# Editing a minibinder against a GspG C-terminal domain-containing protein

The target is a type II secretion system protein GspG C-terminal domain-containing protein from Bacteria division TA06: MHTPMARLTMTVLLASFSLGILGCREAKQEREMVEEALDIMISMPEKTRVVADLAAIRREIELYRVHHNGSYPSSLKDLPLNLHYPDEYNYDPRTGKVSSTHYPTL

The starting binder has 70 residues: SPIEELIKDVKEFAKNPKLAEREKKDLTEEFRELFEKVEKSGLSEKRKERLKEIFKAMEDFYIKLLNENQ

Here is the predicted structure of the unmutated complex.
């Protein structure tokens, strides 16, 4: 039961939508800022898991290089990884670079 | 609903203390940038004050969810 927190969250959301219904320029700007905050909150757990996965992959690649005369693994599947999102990364074995398909700048 | 999904996702995430601490830091930084955006906006002072109250409540709610599973 989320009674006190659900009421606070619902109140914030309802106030934001009411301002947007009026359609005035300042109310629209306020609604857009609240929507930005909501987008941040909703996306944050996924982004943090991706950051953690990338850090683990990069660490395991470096360890592999230490034990293989600087060679990169031919595939991420050769590494002892337990990823939150095992199928969401691009890996280039020529360079050792890894990126996320959903968050390519991380 | 997106909020119910967020609550479930944050609670599952919070079971890992290292990730939860990273999440708190990243959230605080993101909301700091939002507070700066509010201050630089052309909104009236009454609207700025209201937005800051809303964002603080949202940030506190999220942090409380992260802390409840530690």
């Amino acid at each position: 039961m989320h009674t006190p927190m659900a009421r606070l969250t619902m109140t914030v959301l309802l106030a934001s939508f009411s301002l947007g219904i009026l359609g005035c320029r300042e109310a629209k700007q306020e609604r857009e800022m609240v929507e930005e905050a909501l987008d941040i909150m909703i996306s944050m757990p996924e982004k943090t898991r991706v950051v953690a996965d990338l850090a683990a992959i990069r660490r395991e690649i470096e360890l592999y290089r230490v034990h293989h005369n600087g060679s990169y693994p031919s595939s991420l599947k050769d590494l002892p990884l337990n990823l939150h999102y095992p199928d969401e990364y691009n890996y280039d074995p020529r360079t050792g670079k890894v990126s996320s398909t959903h968050y390519p700048t991380l | 609903s997106p909020i119910e999904e967020l609550i479930k996702d944050v609670k599952e995430f919070a079971k890992n203390p290292k990730l939860a601490e990273r999440e708190k830091k990243d959230l605080t930084e993101e909301f700091r940038e939002l507070f700066e955006k509010v201050e630089k906006s052309g909104l009236s002072e009454k609207r700025k004050e209201r937005l800051k109250e809303i964002f603080k409540a949202m940030e506190d709610f999220y942090i409380k969810l992260l802390n409840e599973n530690q």

The site is a helical stretch of the target, roughly Glu26 to Arg49. Its largely nonpolar middle, including Met33, Ala37, Ile40, Met41 and Met44, meets the binder's second and third helices. At one end, target Glu26 and Glu30 face binder arginines; at the other, target Pro45, Thr48 and Arg49 meet the binder's first and second helices.

Every structure and every conclusion about binding here comes from computational prediction, not measurement. Each candidate is compared with the parent sequence, the best design so far, and its edits are kept only if it ranks higher.

## Candidate 1: S41T, L51R and F61L

With S41T, L51R and F61L, the modelled interface deteriorates sharply, and no reliable pose emerges. Binder Ser41, in a loop, and Phe61 only graze the target, whereas Leu51 in helix 3 rests against target Glu30 and Met33. Burying a charge there is a plausible cause, though the edits are not separated.

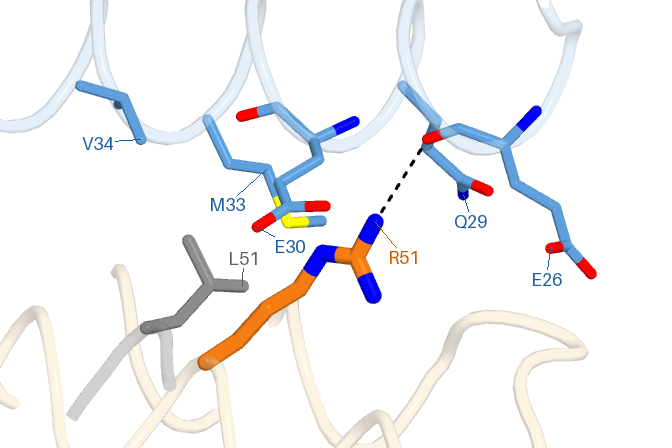
L51R near target Glu30, Met33 and Val34, with the old side chain gray, the new one orange and target residues blue. The close-ups each come from a single predicted structure, whose polar contacts are dashed; the text follows the consensus of the predictions, so the two can differ.

## Candidate 2: V38I, F61Y and Y62D

V38I, F61Y and Y62D together rank far lower, leaving the binder's placement uncertain. In the parent, Val38 touches target Met33, and Tyr62 lies against target Met41 and Met44. A short, charged aspartate seems a poor partner for those methionines, although the other edits may contribute.

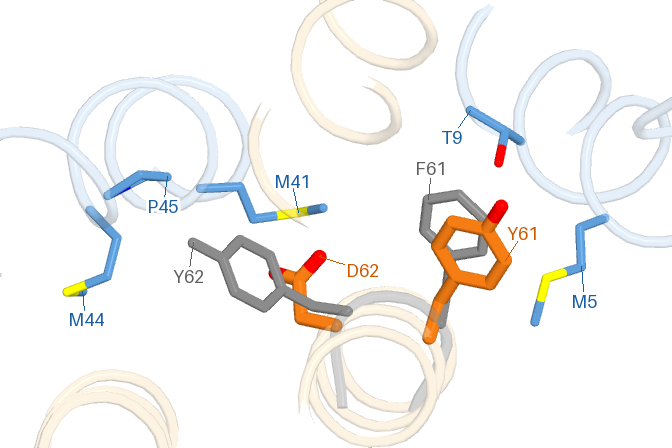
Y62D and F61Y laid onto the parent's pose, near target Met41, Met44 and Pro45.

## Candidate 3: D9I, R22L and Y62L

Computed binding drops steeply with D9I, R22L and Y62L, and the pose cannot be trusted. Isoleucine cannot keep binder Asp9's salt bridge to target Arg49. The leucines replace Arg22, beside target Thr48, and the ring of Tyr62. Any of these changes could matter.

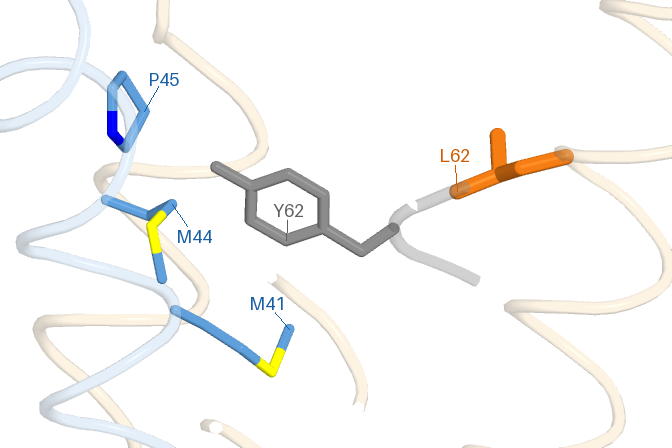
Y62L laid onto the parent's pose, near target Met41, Met44 and Pro45.

## Candidate 4: L51M

L51M leaves the ranking about where it was. Methionine meets target Glu30 and Met33 just as leucine does, suggesting that this position accepts another nonpolar side chain of similar size.

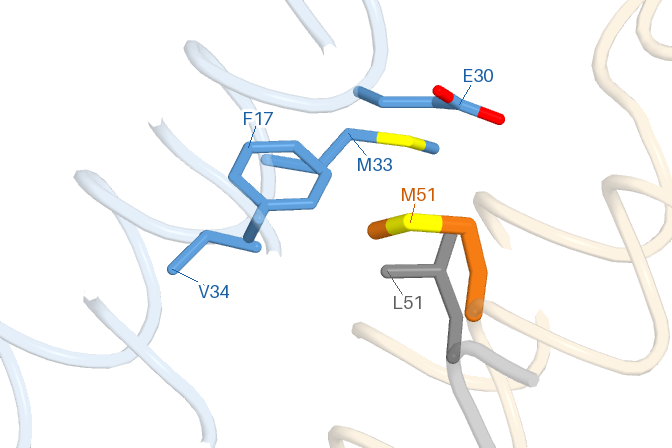
L51M with target Glu30, Met33 and Val34.

## Candidate 5: E23M

The modelled interface improves with E23M, which is carried forward. In helix 2, binder Glu23 touches target Met44 and hydrogen-bonds to Thr48. Methionine gives up that bond but contacts target Met44, Pro45 and Thr48, so nonpolar coverage appears more valuable here. Nearby, binder Tyr62 leaves target Met44 and gains a hydrogen bond to the Met41 backbone.

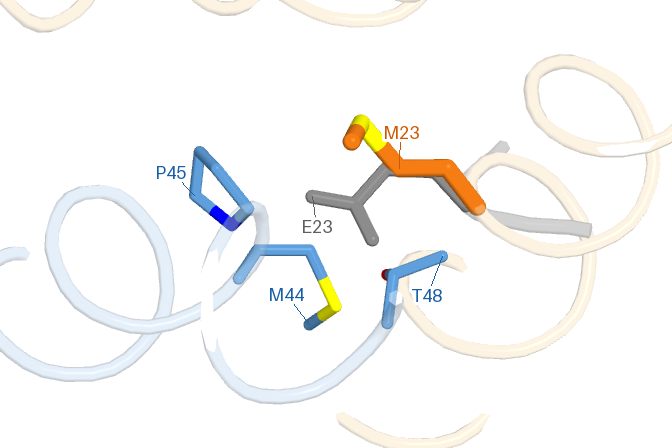
E23M with target Met44, Pro45 and Thr48.

## Candidate 6: R47Y

R47Y makes little difference to computed binding. Binder Arg47, in helix 3, forms salt bridges with target Glu26 and Glu30. Tyrosine loses them but lies against both residues and Ala27, while the backbone of binder Ser44 gains a hydrogen bond to target Glu26. These gains may offset the lost charge pairing.

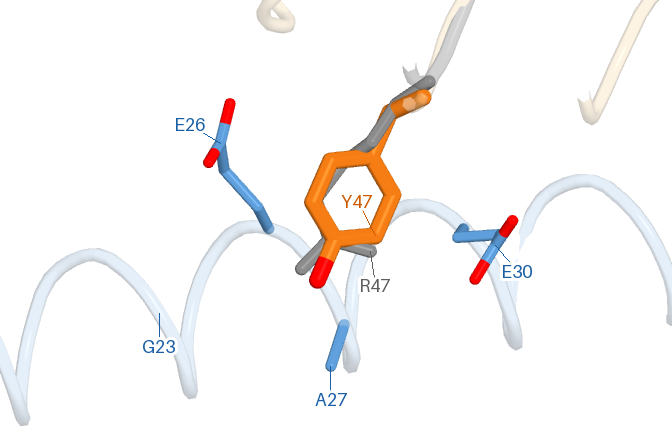
R47Y with target Glu26, Ala27 and Glu30.

## Candidate 7: F55I

With F55I, the modelled interaction is essentially unchanged. Binder Phe55 spans target Met33, Val34 and Ala37, while isoleucine reaches only Ala37. The ring's wider coverage seems dispensable in this background.

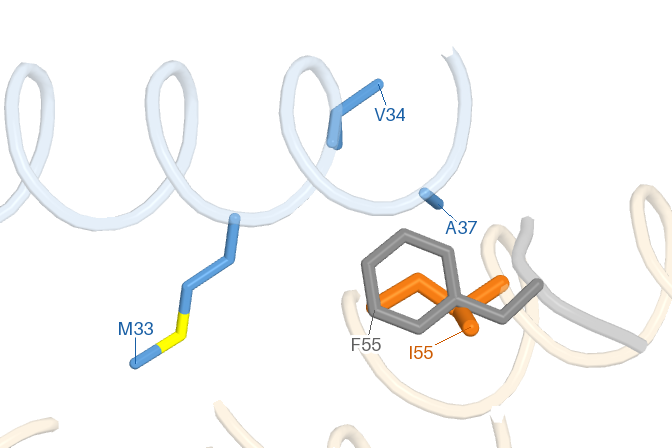
F55I with target Met33, Val34 and Ala37.

## Candidate 8: E30V and S41H

The pair E30V and S41H ranks much lower and yields no dependable pose. Binder Glu30, in helix 2, lies along target Ile40 and Met44 and pairs with Lys47. Valine removes both reach and charge, which may explain the drop, though histidine in the loop near target Gln29 cannot be excluded.

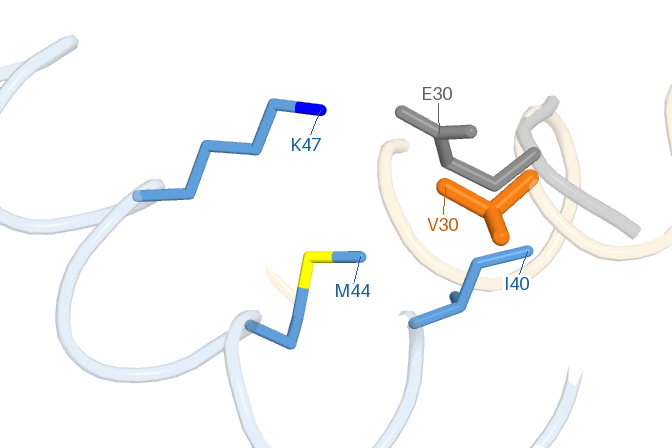
E30V laid onto the parent's pose, near target Ile40, Met44 and Lys47.

## Candidate 9: L27F, E30D and Y62F

Computed binding holds steady with L27F, E30D and Y62F. Binder Phe27 extends leucine's contact with target Met44 to Ile40 and Met41. Binder Asp30 loses target Met44 but keeps the Lys47 salt bridge. Binder Phe62 cannot hydrogen-bond to the target backbone, yet covers Met41 and Met44. Gains and losses may cancel.

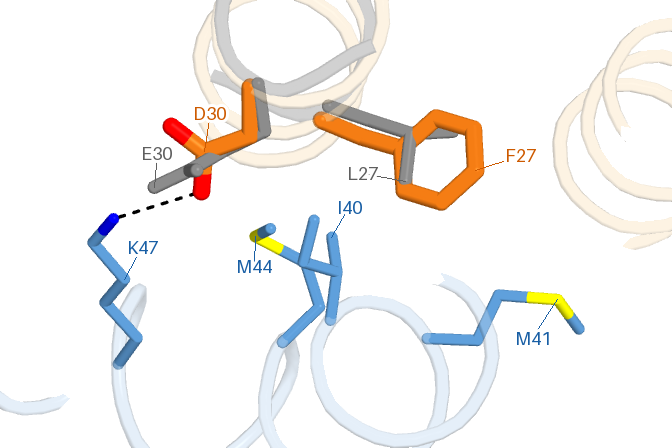
E30D and L27F with target Ile40, Met41, Met44 and Lys47.

## Candidate 10: R47Y, R50W and F55L

The modelled interaction gets weaker with R47Y, R50W and F55L. The new aromatic residues still touch target Glu30, but the salt bridges to it and to Glu26 disappear. Binder Leu55 scarcely reaches target Met33 and Ala37. Since R47Y alone is tolerated, losing Arg50 as well, or the looser packing at 55, probably accounts for the decline.

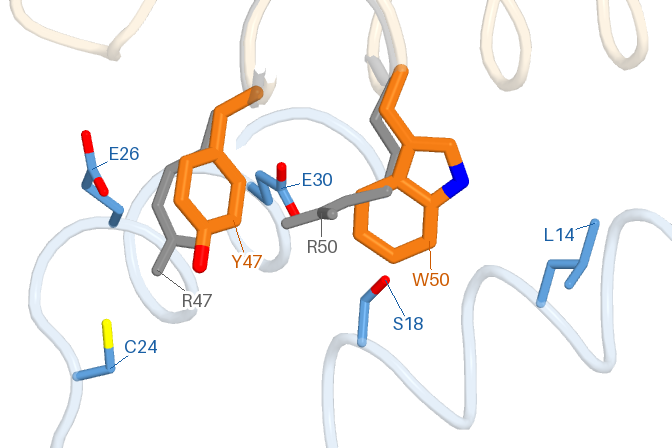
R47Y and R50W near target Glu26 and Glu30, with the old binder laid onto the new pose.

## Candidate 11: R22I, E30L and R47K

R22I, E30L and R47K send computed binding down. Binder Ile22 keeps target Thr48 and adds Val51. Binder Leu30 still touches target Ile40 and Met44 but cannot pair with Lys47, and the new lysine at binder position 47 makes neither of arginine's salt bridges. Lost charge pairing at both places may outweigh the added packing.

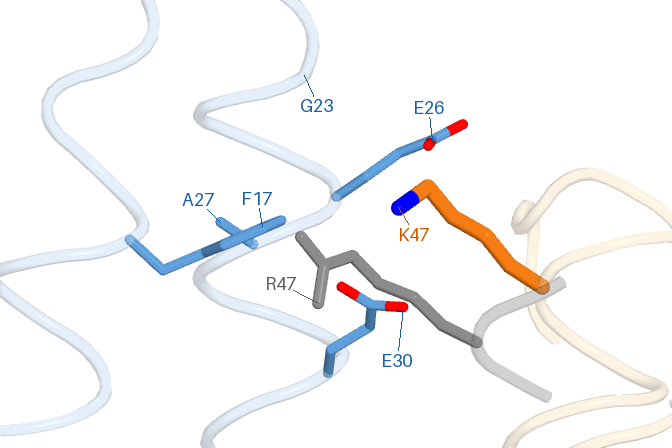
R47K near target Glu26, Ala27 and Glu30.

## Candidate 12: F13Q and Y62F

F13Q with Y62F ranks far below the parent, without a credible pose. Binder Phe13, in helix 1, covers target Pro45, Thr48 and Arg49. Because Y62F is tolerated in candidate 9, suspicion falls on the polar glutamine, although Phe62 has different neighbours there.

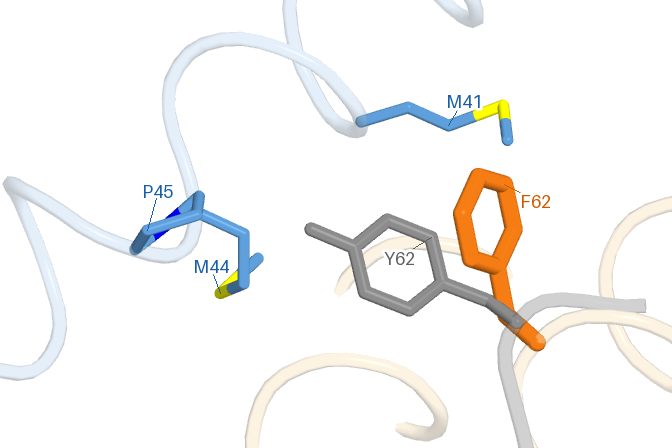
Y62F laid onto the parent's pose, near target Met41, Met44 and Pro45.

## Candidate 13: D9E

D9E ranks roughly level with the parent. The longer acid keeps both the contact with target Pro45 and the salt bridge to Arg49, so either length appears to serve.

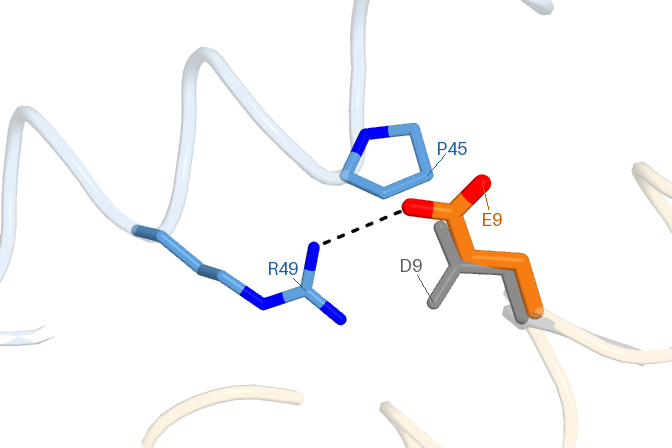
D9E with target Pro45 and Arg49, the old binder laid onto the new pose.

## Candidate 14: D9Q, F13Y and K37M

Under D9Q, F13Y and K37M, the modelled interface deteriorates severely and no pose is well supported. The edits remove the charges that pair binder Asp9 with target Arg49 and binder Lys37 with target Glu36. They also add a hydroxyl to the ring that covers target Pro45. Their separate costs are unknown.

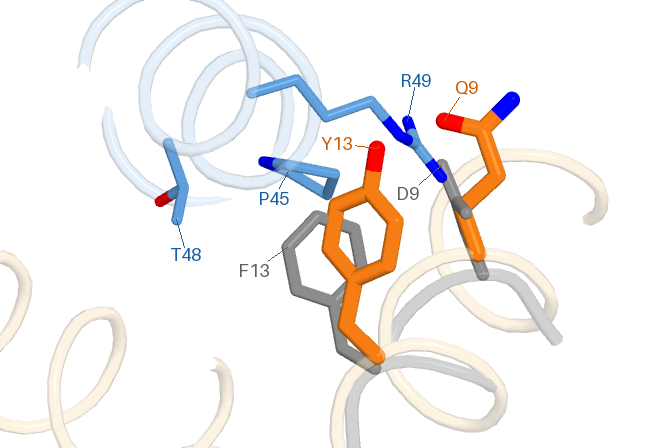
F13Y and D9Q laid onto the parent's pose, near target Pro45, Thr48 and Arg49.

## Candidate 15: F13T, E30L and Y62L

The modelled interaction becomes much weaker with F13T, E30L and Y62L, and the binder has no convincing placement. It loses the ring over target Pro45, the ring against Met41 and the acid facing Lys47. The damage may be cumulative.

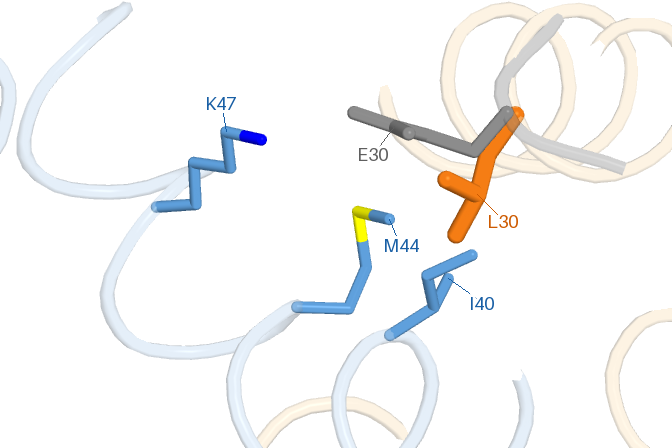
E30L laid onto the parent's pose, near target Ile40, Met44 and Lys47.

## Candidate 16: L27V and R50N

L27V and R50N rank lower. Binder Val27 still touches target Met44, but Asn50 makes no lasting contact where arginine paired with target Glu30. That loss is the likelier cause and fits candidate 10, though the smaller valine may contribute.

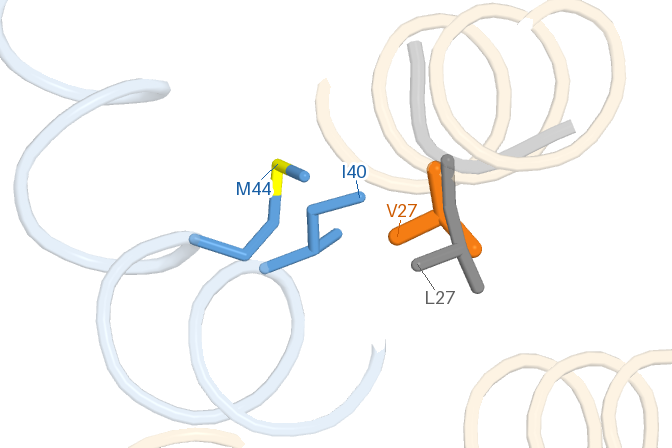
L27V with target Ile40 and Met44.

## Candidate 17: R22I and D26L

Computed binding goes up with R22I and D26L, and both join the parent sequence. In helix 2, Ile22 extends arginine's contact with target Thr48 to Val51 and Ala52. Where binder Asp26 only brushed the target, leucine settles against Met44 and Lys47. Together with binder Met23, they seem to form a continuous nonpolar face. R22I also appears in the lower-ranking candidate 11, so it does not guarantee a gain.

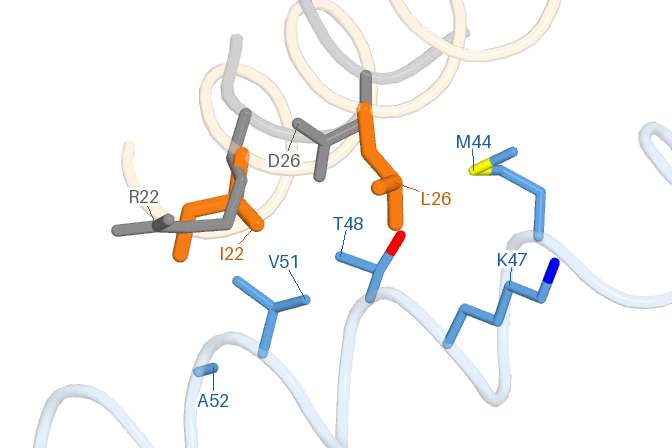
R22I and D26L with target Met44, Lys47, Thr48, Val51 and Ala52.

## Candidate 18: I3L, F13I and E59K

With I3L, F13I and E59K, the modelled interaction gets stronger, and all are carried forward. Binder positions 3 and 59 make no steady target contact before or after. Ile13 keeps phenylalanine's partners, target Pro45, Thr48 and Arg49, while binder Leu19 gains Thr48 and binder Leu6 loses Ile42. These contacts do not clearly explain the gain, but position 13 evidently need not be aromatic.

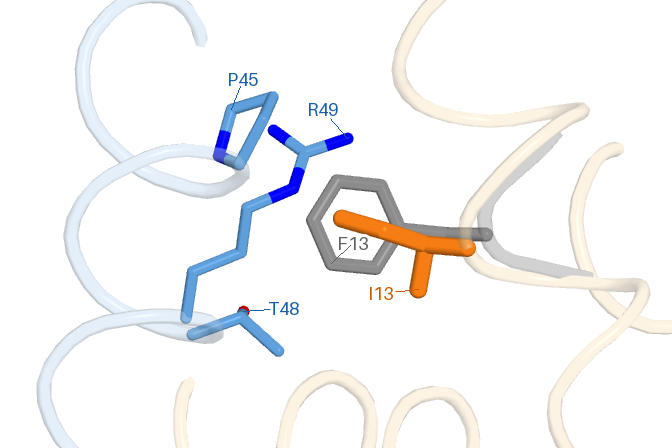
F13I with target Pro45, Thr48 and Arg49.

## Candidate 19: L26Y, L34Y and R47N

L26Y, L34Y and R47N bring a large fall in computed binding. Binder Tyr26 loses target Thr48 and Val51 and reaches Leu106 instead. Binder Tyr34 adds target Met33 and Ile40 to leucine's Glu36 and Ala37, and hydrogen-bonds to the Met33 backbone. Binder Asn47 trades arginine's salt bridges for a hydrogen bond to target Glu26. The losses at 26 and 47 may outweigh the gains, or the bulkier rings may fit poorly.

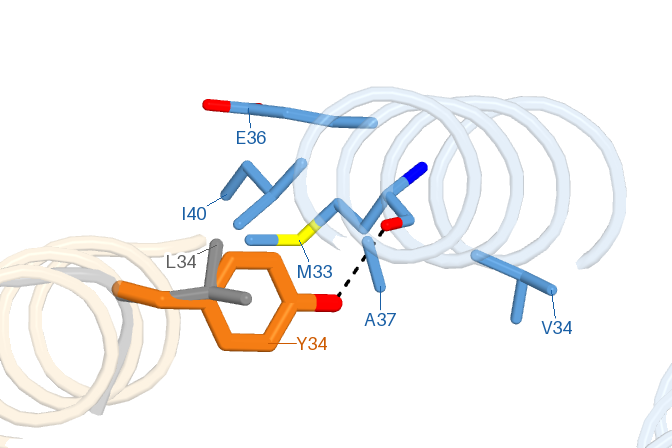
L34Y with target Met33, Glu36, Ala37 and Ile40, the old binder laid onto the new pose.

## The final design

Candidate 18 is the best overall, carrying I3L, F13I, R22I, E23M, D26L and E59K. It ranks far higher than the start, and its interface is predicted with confidence.

Its sequence is: SPLEELIKDVKEIAKNPKLAEIMKKLLTEEFRELFEKVEKSGLSEKRKERLKEIFKAMKDFYIKLLNENQ

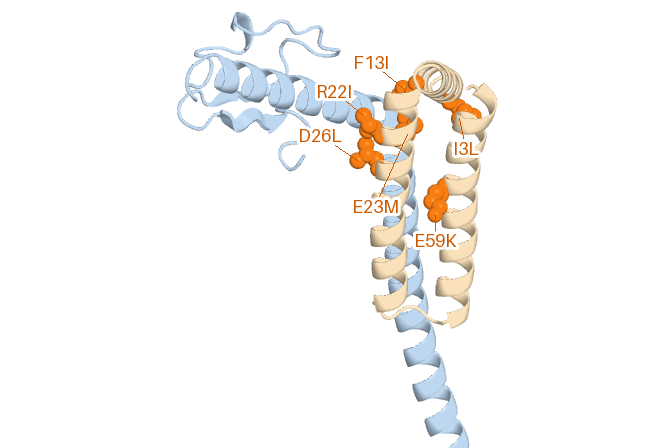
The final complex, with the target pale blue, the binder pale orange and side chains that differ from the start as orange spheres.

## What the target wants from a binder

The predictions favor nonpolar coverage of the target from Met44 to Ala52, supplied by binder Ile13, Ile22, Met23, Leu26 and Leu27. Only methionine at 23 is shown to help on its own. Further along, binder Leu34, Leu51, Phe55, Met58 and Tyr62 cover the target from Met33 to Met44. Methionine is tolerated at 51 and isoleucine at 55, while 62 appears to prefer an aromatic ring.

Around this core, the predictions favor complementary charges: binder acids at 9 and 12 for target Arg49, an acid at 30 for target Lys47, Lys37 for target Glu36, and arginines at 47 and 50 for target Glu26 and Glu30. Tyrosine can stand in at 47 when Arg50 remains.

They argue against polar side chains at binder position 13, a charge at 51, aspartate or leucine at 62, uncharged residues at 9, 30 or 50, and tyrosines at 26 and 34. Each warning comes from combined edits, so it is less certain than a single substitution would make it.